Researcher: The target is a ferritin-like diiron domain protein from an unclassified Caudoviricetes virus, possibly just one domain of it.

Target sequence: MTIIREYVDRIAEEIQDAKHYAEQYVEYKARGNINWANRYKEMAGDELKHATYLHDMASQQIEELGKVFQPTEEMREKWERSHKEYVEKAAWVRVMMGM

Starting nanobody: EVQLVESGGGLVQPGGSLRLSCAASGRTSSIAITGWFRQAPGQEREFVALISLSSGSTDYSDSAKGRFTISRDNAKNTVYLQMNSLKPEDTGVYFCAADLYDPDSELYWGQGTQVTVSS

Where is the site?

Modeller: Mainly on the target's C-terminal helix and tail, from K84 to M99, plus a helical patch from E23 to K29. The nanobody's CDRs meet the former, and its framework reaches both. Numbering is sequential along each chain, without an antibody scheme. All structures and outcomes here come from predicted complexes and their interface scores, not from measurement.

Researcher: The first trial is S54->T/Y101->R. Binder S54, in CDR2, hydrogen-bonds to target E88, and Y101, in CDR3, rests against target V87.

Modeller: It scores level with the start, which remains the working design. R101 keeps the V87 contact, while T54 only grazes E88. Neither that hydrogen bond nor the aromatic ring seems essential.

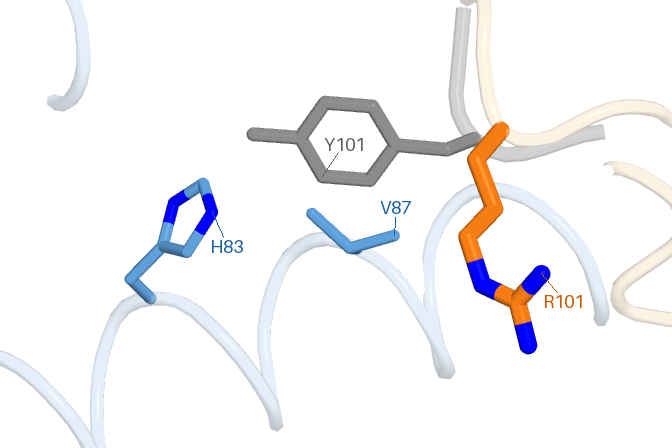
Y101->R near target H83 and V87, with the old side chain gray, the new one orange and target residues blue. The close-ups each come from a single predicted structure, whose polar contacts are dashed; a bond that most other predictions lack is treated as absent in the text.

Researcher: What about D99->L/P103->T in CDR3? D99 touches target A91 and forms a salt bridge with target R94, which P103 brushes.

Modeller: The calculation strongly disfavors it and finds no reliable pose. Losing the charge pair or proline's rigidity might unsettle the loop, but the two can't be separated.

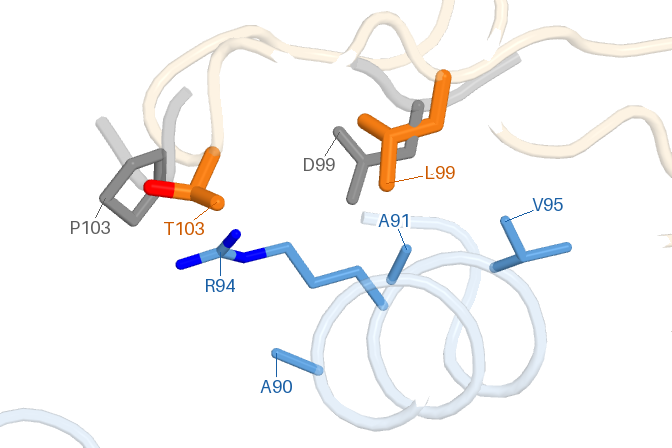
D99->L/P103->T with target A90, A91, R94 and V95.

Researcher: And L50->F/D102->H? L50, in CDR2, lies against target W92, V95 and M96; D102, in CDR3, has no consistent contact.

Modeller: It is much less likely to bind, by the model, and its placement is uncertain. Phenylalanine may be too bulky where leucine already meets three side chains.

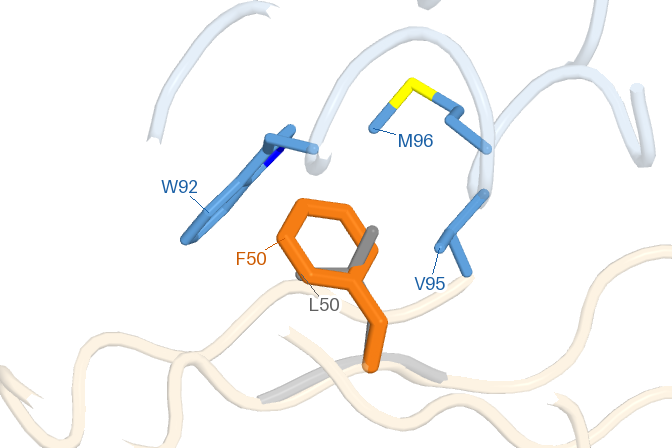
L50->F, laid onto the earlier design's pose, with target W92, V95 and M96.

Researcher: Next is S52->L/S54->D. Both CDR2 serines hydrogen-bond to target E88.

Modeller: That scores far below the working design. L52 reaches target W92 and D54 forms a salt bridge with target K84, but D54 also sits near E88, and binder S55 loses its bond to that glutamate. Trading hydrogen bonds for repulsion is the probable cost.

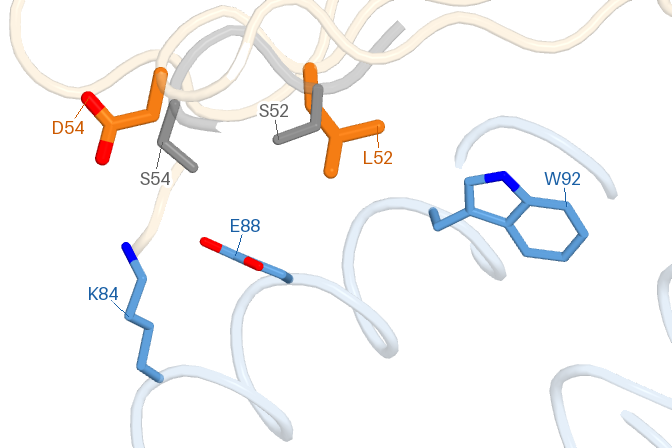
S52->L/S54->D with target K84, E88 and W92.

Researcher: How does D59->L/D99->E fare? D59, in CDR2, touches target W92 and M96, close to the like-charged E23. D99 pairs with target R94.

Modeller: It is computed to be very unfavorable, with no dependable pose. Removing a repulsion and keeping the charge at 99 are evidently not enough, and there are no contacts to show why.

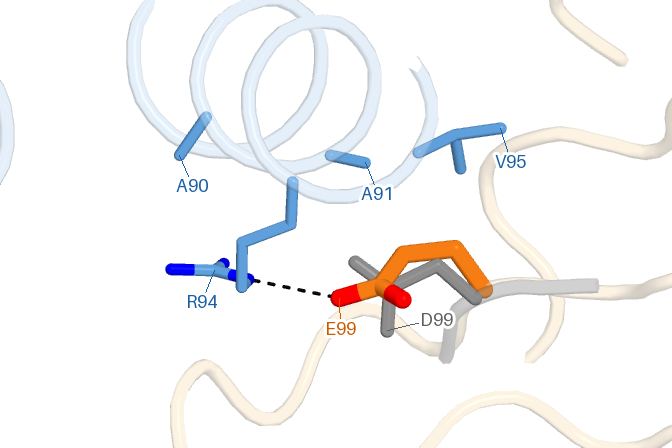
D99->E with target A90, A91, R94 and V95.

Researcher: Then A32->P/S54->Y. A32, in CDR1, skims target A91, and S54 bonds to target E88.

Modeller: This is favored by the calculation and becomes the working design. P32 fits against target V87 and A91, Y54 lies across K84, V87 and E88, and binder S52 closes in on E88. Both new rings plausibly bury more of the helix, and proline may also stiffen CDR1.

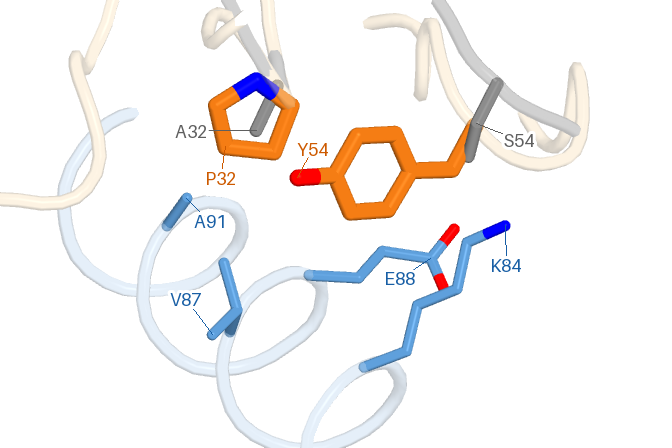
A32->P/S54->Y with target K84, V87, E88 and A91.

Researcher: What of P32->G/L50->F? P32 covers target V87 and A91, and L50 meets W92, V95 and M96.

Modeller: It scores far lower, and the model can't settle on a pose. Glycine removes a side chain and loosens the loop. F50 has now appeared in two such results, which suggests crowding, though it never appears alone.

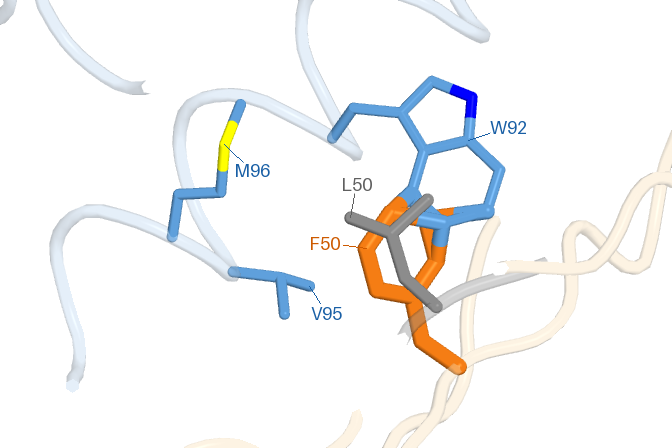
L50->F with target W92, V95 and M96.

Researcher: And P32->Y/Y54->D? These share target V87, with P32 also on A91 and Y54 on K84 and E88.

Modeller: The pair is disfavored by the calculation. Y32 keeps V87 but misses A91, D54 puts a negative charge beside E88, and binder Y101 loses a contact with target H83. Thinner packing and repulsion probably both contribute.

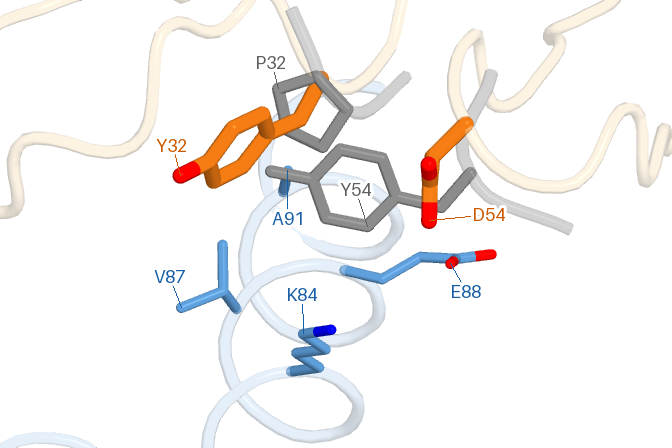
P32->Y/Y54->D with target K84, V87, E88 and A91.

Researcher: Take Y54->H/D99->L. Y54 spans target K84, V87 and E88; D99 touches A91 and pairs with R94.

Modeller: It is less likely to bind, by the model. L99 still meets A91 and R94, without the salt bridge. H54 hardly reaches E88, binder S52 and S55 lose contacts there, and framework F37 leaves target V95. The smaller ring may support CDR2 less well.

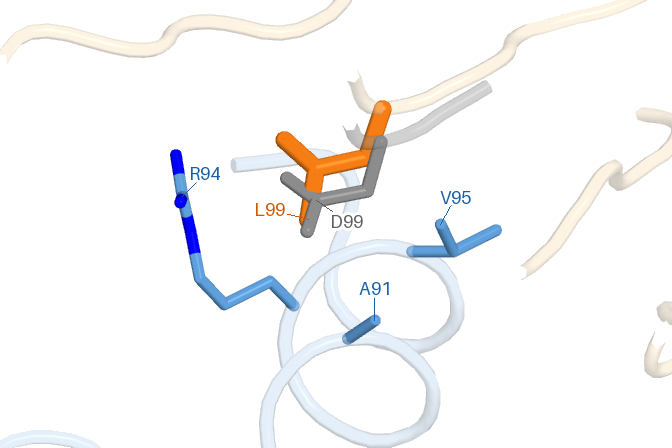
D99->L with target A91, R94 and V95.

Researcher: Now I33->V/S105->G. I33, in CDR1, contacts target A91, W92 and V95, while the backbone of S105, in CDR3, hydrogen-bonds to target R94.

Modeller: This scores above the working design and replaces it. Both positions keep those contacts, and binder P103 gains a backbone hydrogen bond to R94. Glycine may let CDR3 settle around the arginine, or valine may fit more snugly.

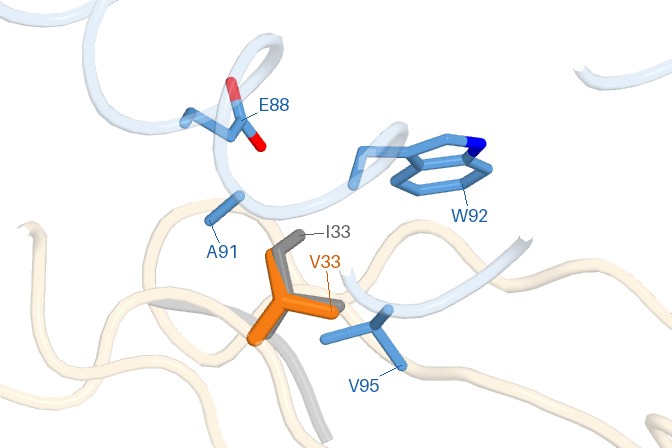
I33->V with target E88, A91, W92 and V95.

Researcher: What happens with T58->R/D99->Y? T58, in CDR2, grazes target W92, and D99 has its salt bridge to target R94.

Modeller: The calculation is about neutral, so the working design stays. R58 remains marginal, and Y99 lies against target A91 and R94. Binder D102 and P103 lose backbone bonds to R94, and P103 leaves target T52. Tyrosine's larger surface may offset the lost polar contacts.

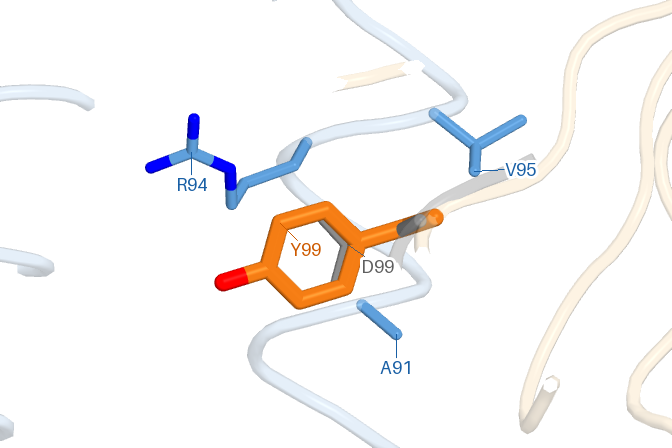
D99->Y with target A91, R94 and V95.

Researcher: Next, G35->S/D59->E. G35, in CDR1, only just reaches target V95; D59 sits against W92 and M96, near E23.

Modeller: It is strongly disfavored by the calculation. E59 keeps only W92, and S35 adds little. Binder F47 and Y54 gain contacts, but P32 loses target A91 and V33 loses W92 and V95. The extra bulk appears to shift the nanobody on the helix.

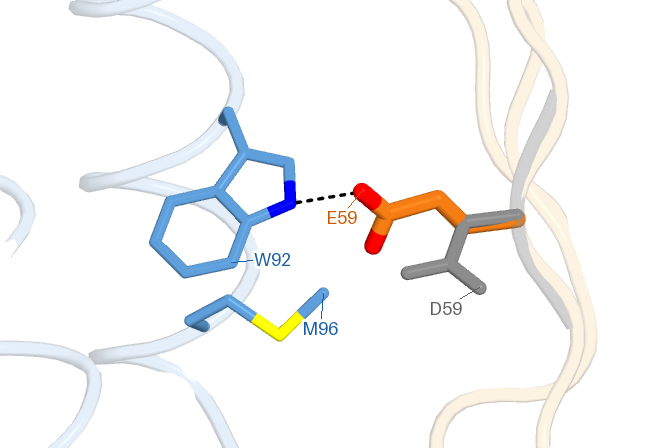
D59->E with target W92 and M96, the old binder laid onto the new pose.

Researcher: And Y54->S/E106->Q? Y54 covers target K84, V87 and E88, while E106, in CDR3, brushes R94 and M99.

Modeller: That is computed to be unfavorable. S54 scarcely meets E88, Q106 just skims M99, and binder D102 and P103 lose their backbone bonds to R94. Losing the tyrosine's coverage is a likely cause, though CDR3 suffers too.

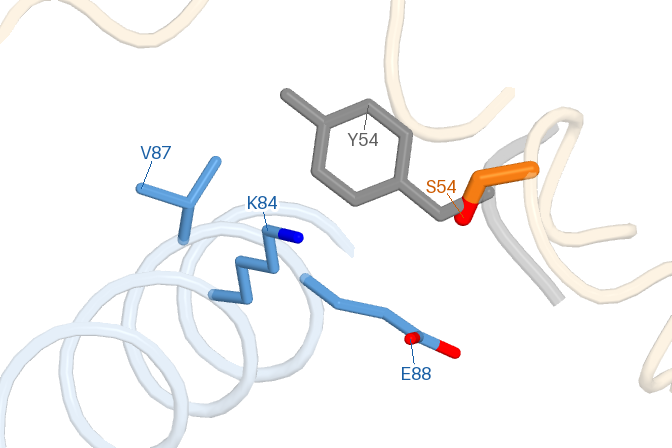
Y54->S with target K84, V87 and E88.

Researcher: Consider Y101->V/P103->D. Y101 now touches target Y86 and V87. P103 touches target T52 and bonds to R94 through its backbone.

Modeller: It scores about the same and isn't carried forward. V101 keeps V87, D103 makes no lasting contact, and binder D102 loses its bond to R94. The lost contacts seem dispensable here.

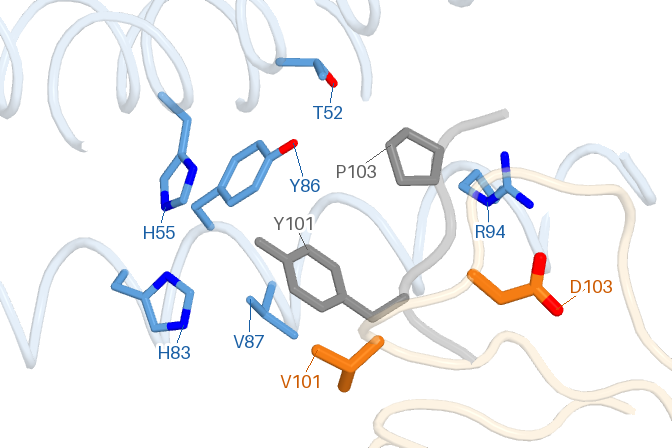
Y101->V/P103->D with target T52, H55, H83, Y86, V87 and R94.

Researcher: What about D99->I/D102->V? D99 touches target A91 and pairs with R94, which also hydrogen-bonds to D102's backbone.

Modeller: It is more likely to bind, by the model, and becomes the working design. I99 meets target A91, R94 and V95, and V102 covers V87, A90 and A91. Binder Y101 gives up Y86 and V87, L107 gives up V95, and D62 nears the like-charged target E27. Nonpolar side chains presumably suit this largely nonpolar face better than two aspartates, though neither change is isolated.

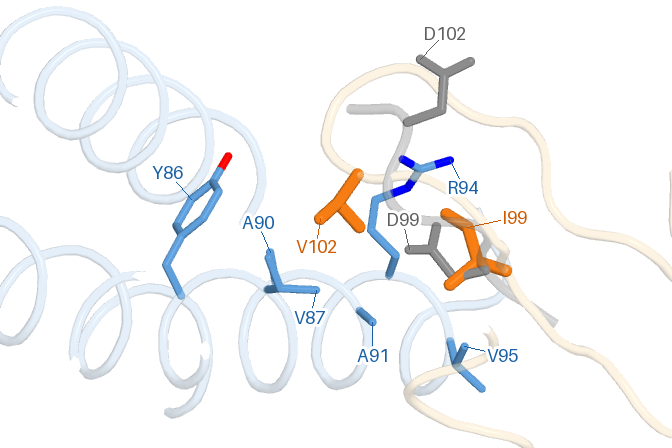
D99->I/D102->V with target Y86, V87, A90, A91, R94 and V95.

Researcher: Then Y54->S/V102->G. Y54 lies over target K84, V87 and E88, and V102 over V87, A90 and A91.

Modeller: It scores far below the working design. S54 hydrogen-bonds to E88, but G102 makes only glancing contact. Binder P103 gains target Y86, while P32, L50 and S52 each lose a contact. Stripping two side chains from around V87 probably costs more than a hydrogen bond repays.

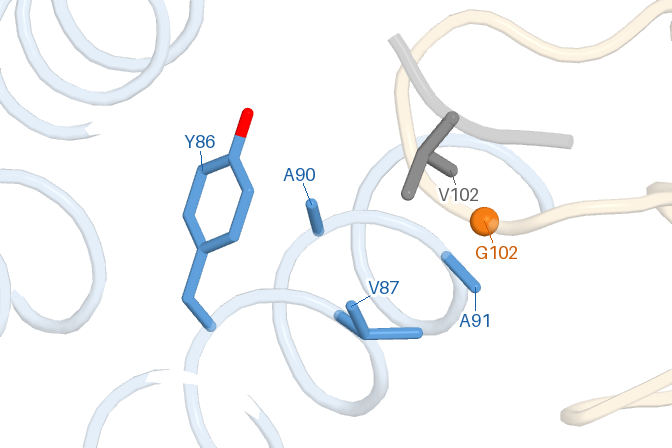
V102->G with target Y86, V87, A90 and A91.

Researcher: And V33->T/S55->L? V33 sits against target A91, W92 and V95; S55, in CDR2, hydrogen-bonds to E88.

Modeller: The model finds it far less likely to bind and offers no trustworthy pose. A hydroxyl enters a nonpolar patch while another is taken from a glutamate, and either could be responsible.

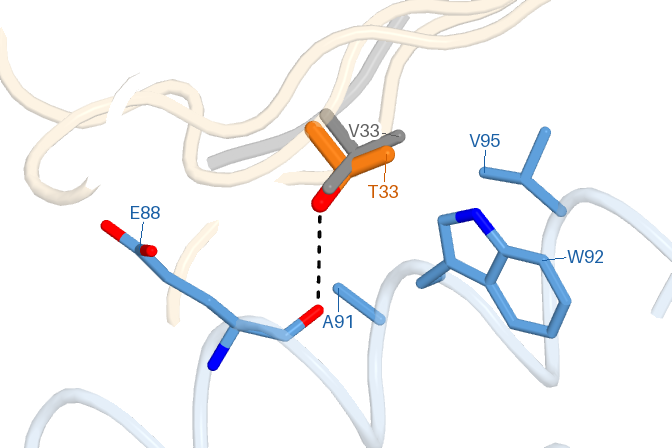
V33->T with target E88, A91, W92 and V95.

Researcher: How about G35->S/S57->N? G35 grazes target V95, and S57, in CDR2, rests against W92.

Modeller: It is computed to be highly unfavorable. N57 has no steady contact and S35 stays marginal, while binder V33, F37 and L107 lose target V95, G98 and R94, respectively. Both S35 variants pull V33 off V95, hinting that position 35 has little room.

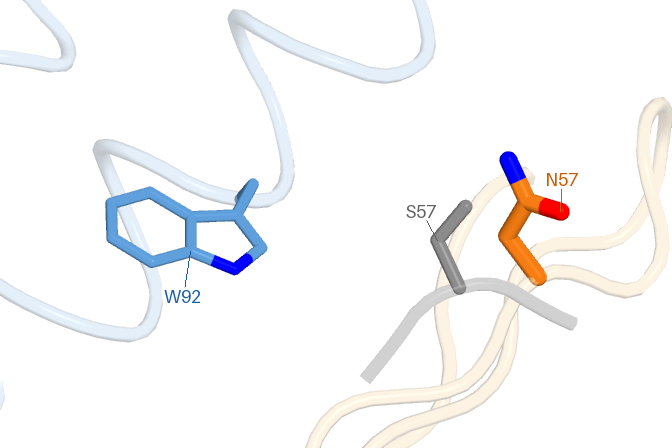
S57->N with target W92.

Researcher: Now P32->I/D104->E. P32 contacts target V87 and A91, and D104, in CDR3, brushes R94.

Modeller: The calculation disfavors it. I32 keeps both contacts, and E104 has no regular partner. Binder Y101 and L107 gain contacts, but Y54 loses target K84 and V102 loses V87 and A90. Proline may matter for loop shape as well as surface.

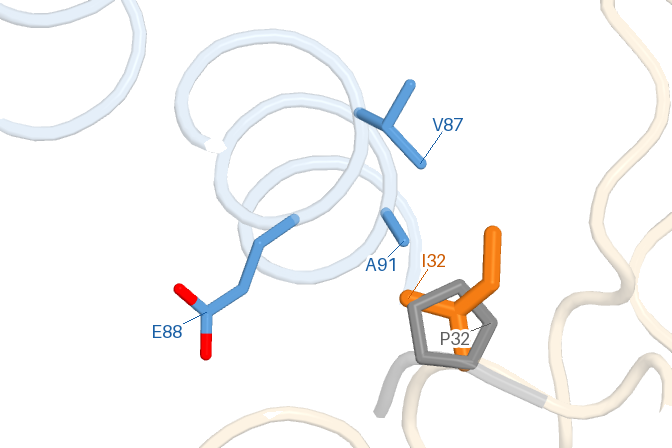
P32->I with target V87, E88 and A91.

Researcher: Which design comes out best overall?

Modeller: The one carrying A32->P/I33->V/S54->Y/D99->I/D102->V/S105->G. It scores far above the start, with a confidently predicted interface.

Final sequence: EVQLVESGGGLVQPGGSLRLSCAASGRTSSIPVTGWFRQAPGQEREFVALISLYSGSTDYSDSAKGRFTISRDNAKNTVYLQMNSLKPEDTGVYFCAAILYVPDGELYWGQGTQVTVSS

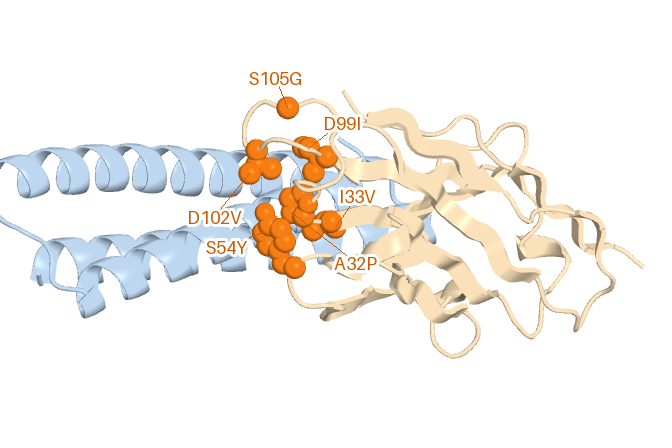
The whole final complex, target pale blue and binder pale orange, with side chains that differ from the start as orange spheres.

Researcher: So what does this target want from a binder?

Modeller: The predictions favor compact nonpolar side chains along the target's V87, A90, A91, W92, V95 and M96, supplied by binder P32, V33, L50, I99 and V102. They favor tyrosine at binder 54, with serines at 52 and 55 bonding to target E88. Target R94 can be served by CDR3 backbone hydrogen bonds and packing, without a salt bridge. The unchanged framework completes the interface: F37 and W109 at the target's tail, F47 on V26 and M96, and E44 and R45 bonding to K29.

Since all changes came in pairs, the cautions are inferences. The predictions argue against extra bulk at binder 35 and 50, an acid at 54, replacing P32, S57 or D59 with the residues tried, a polar group at 33, and shrinking Y54 or V102.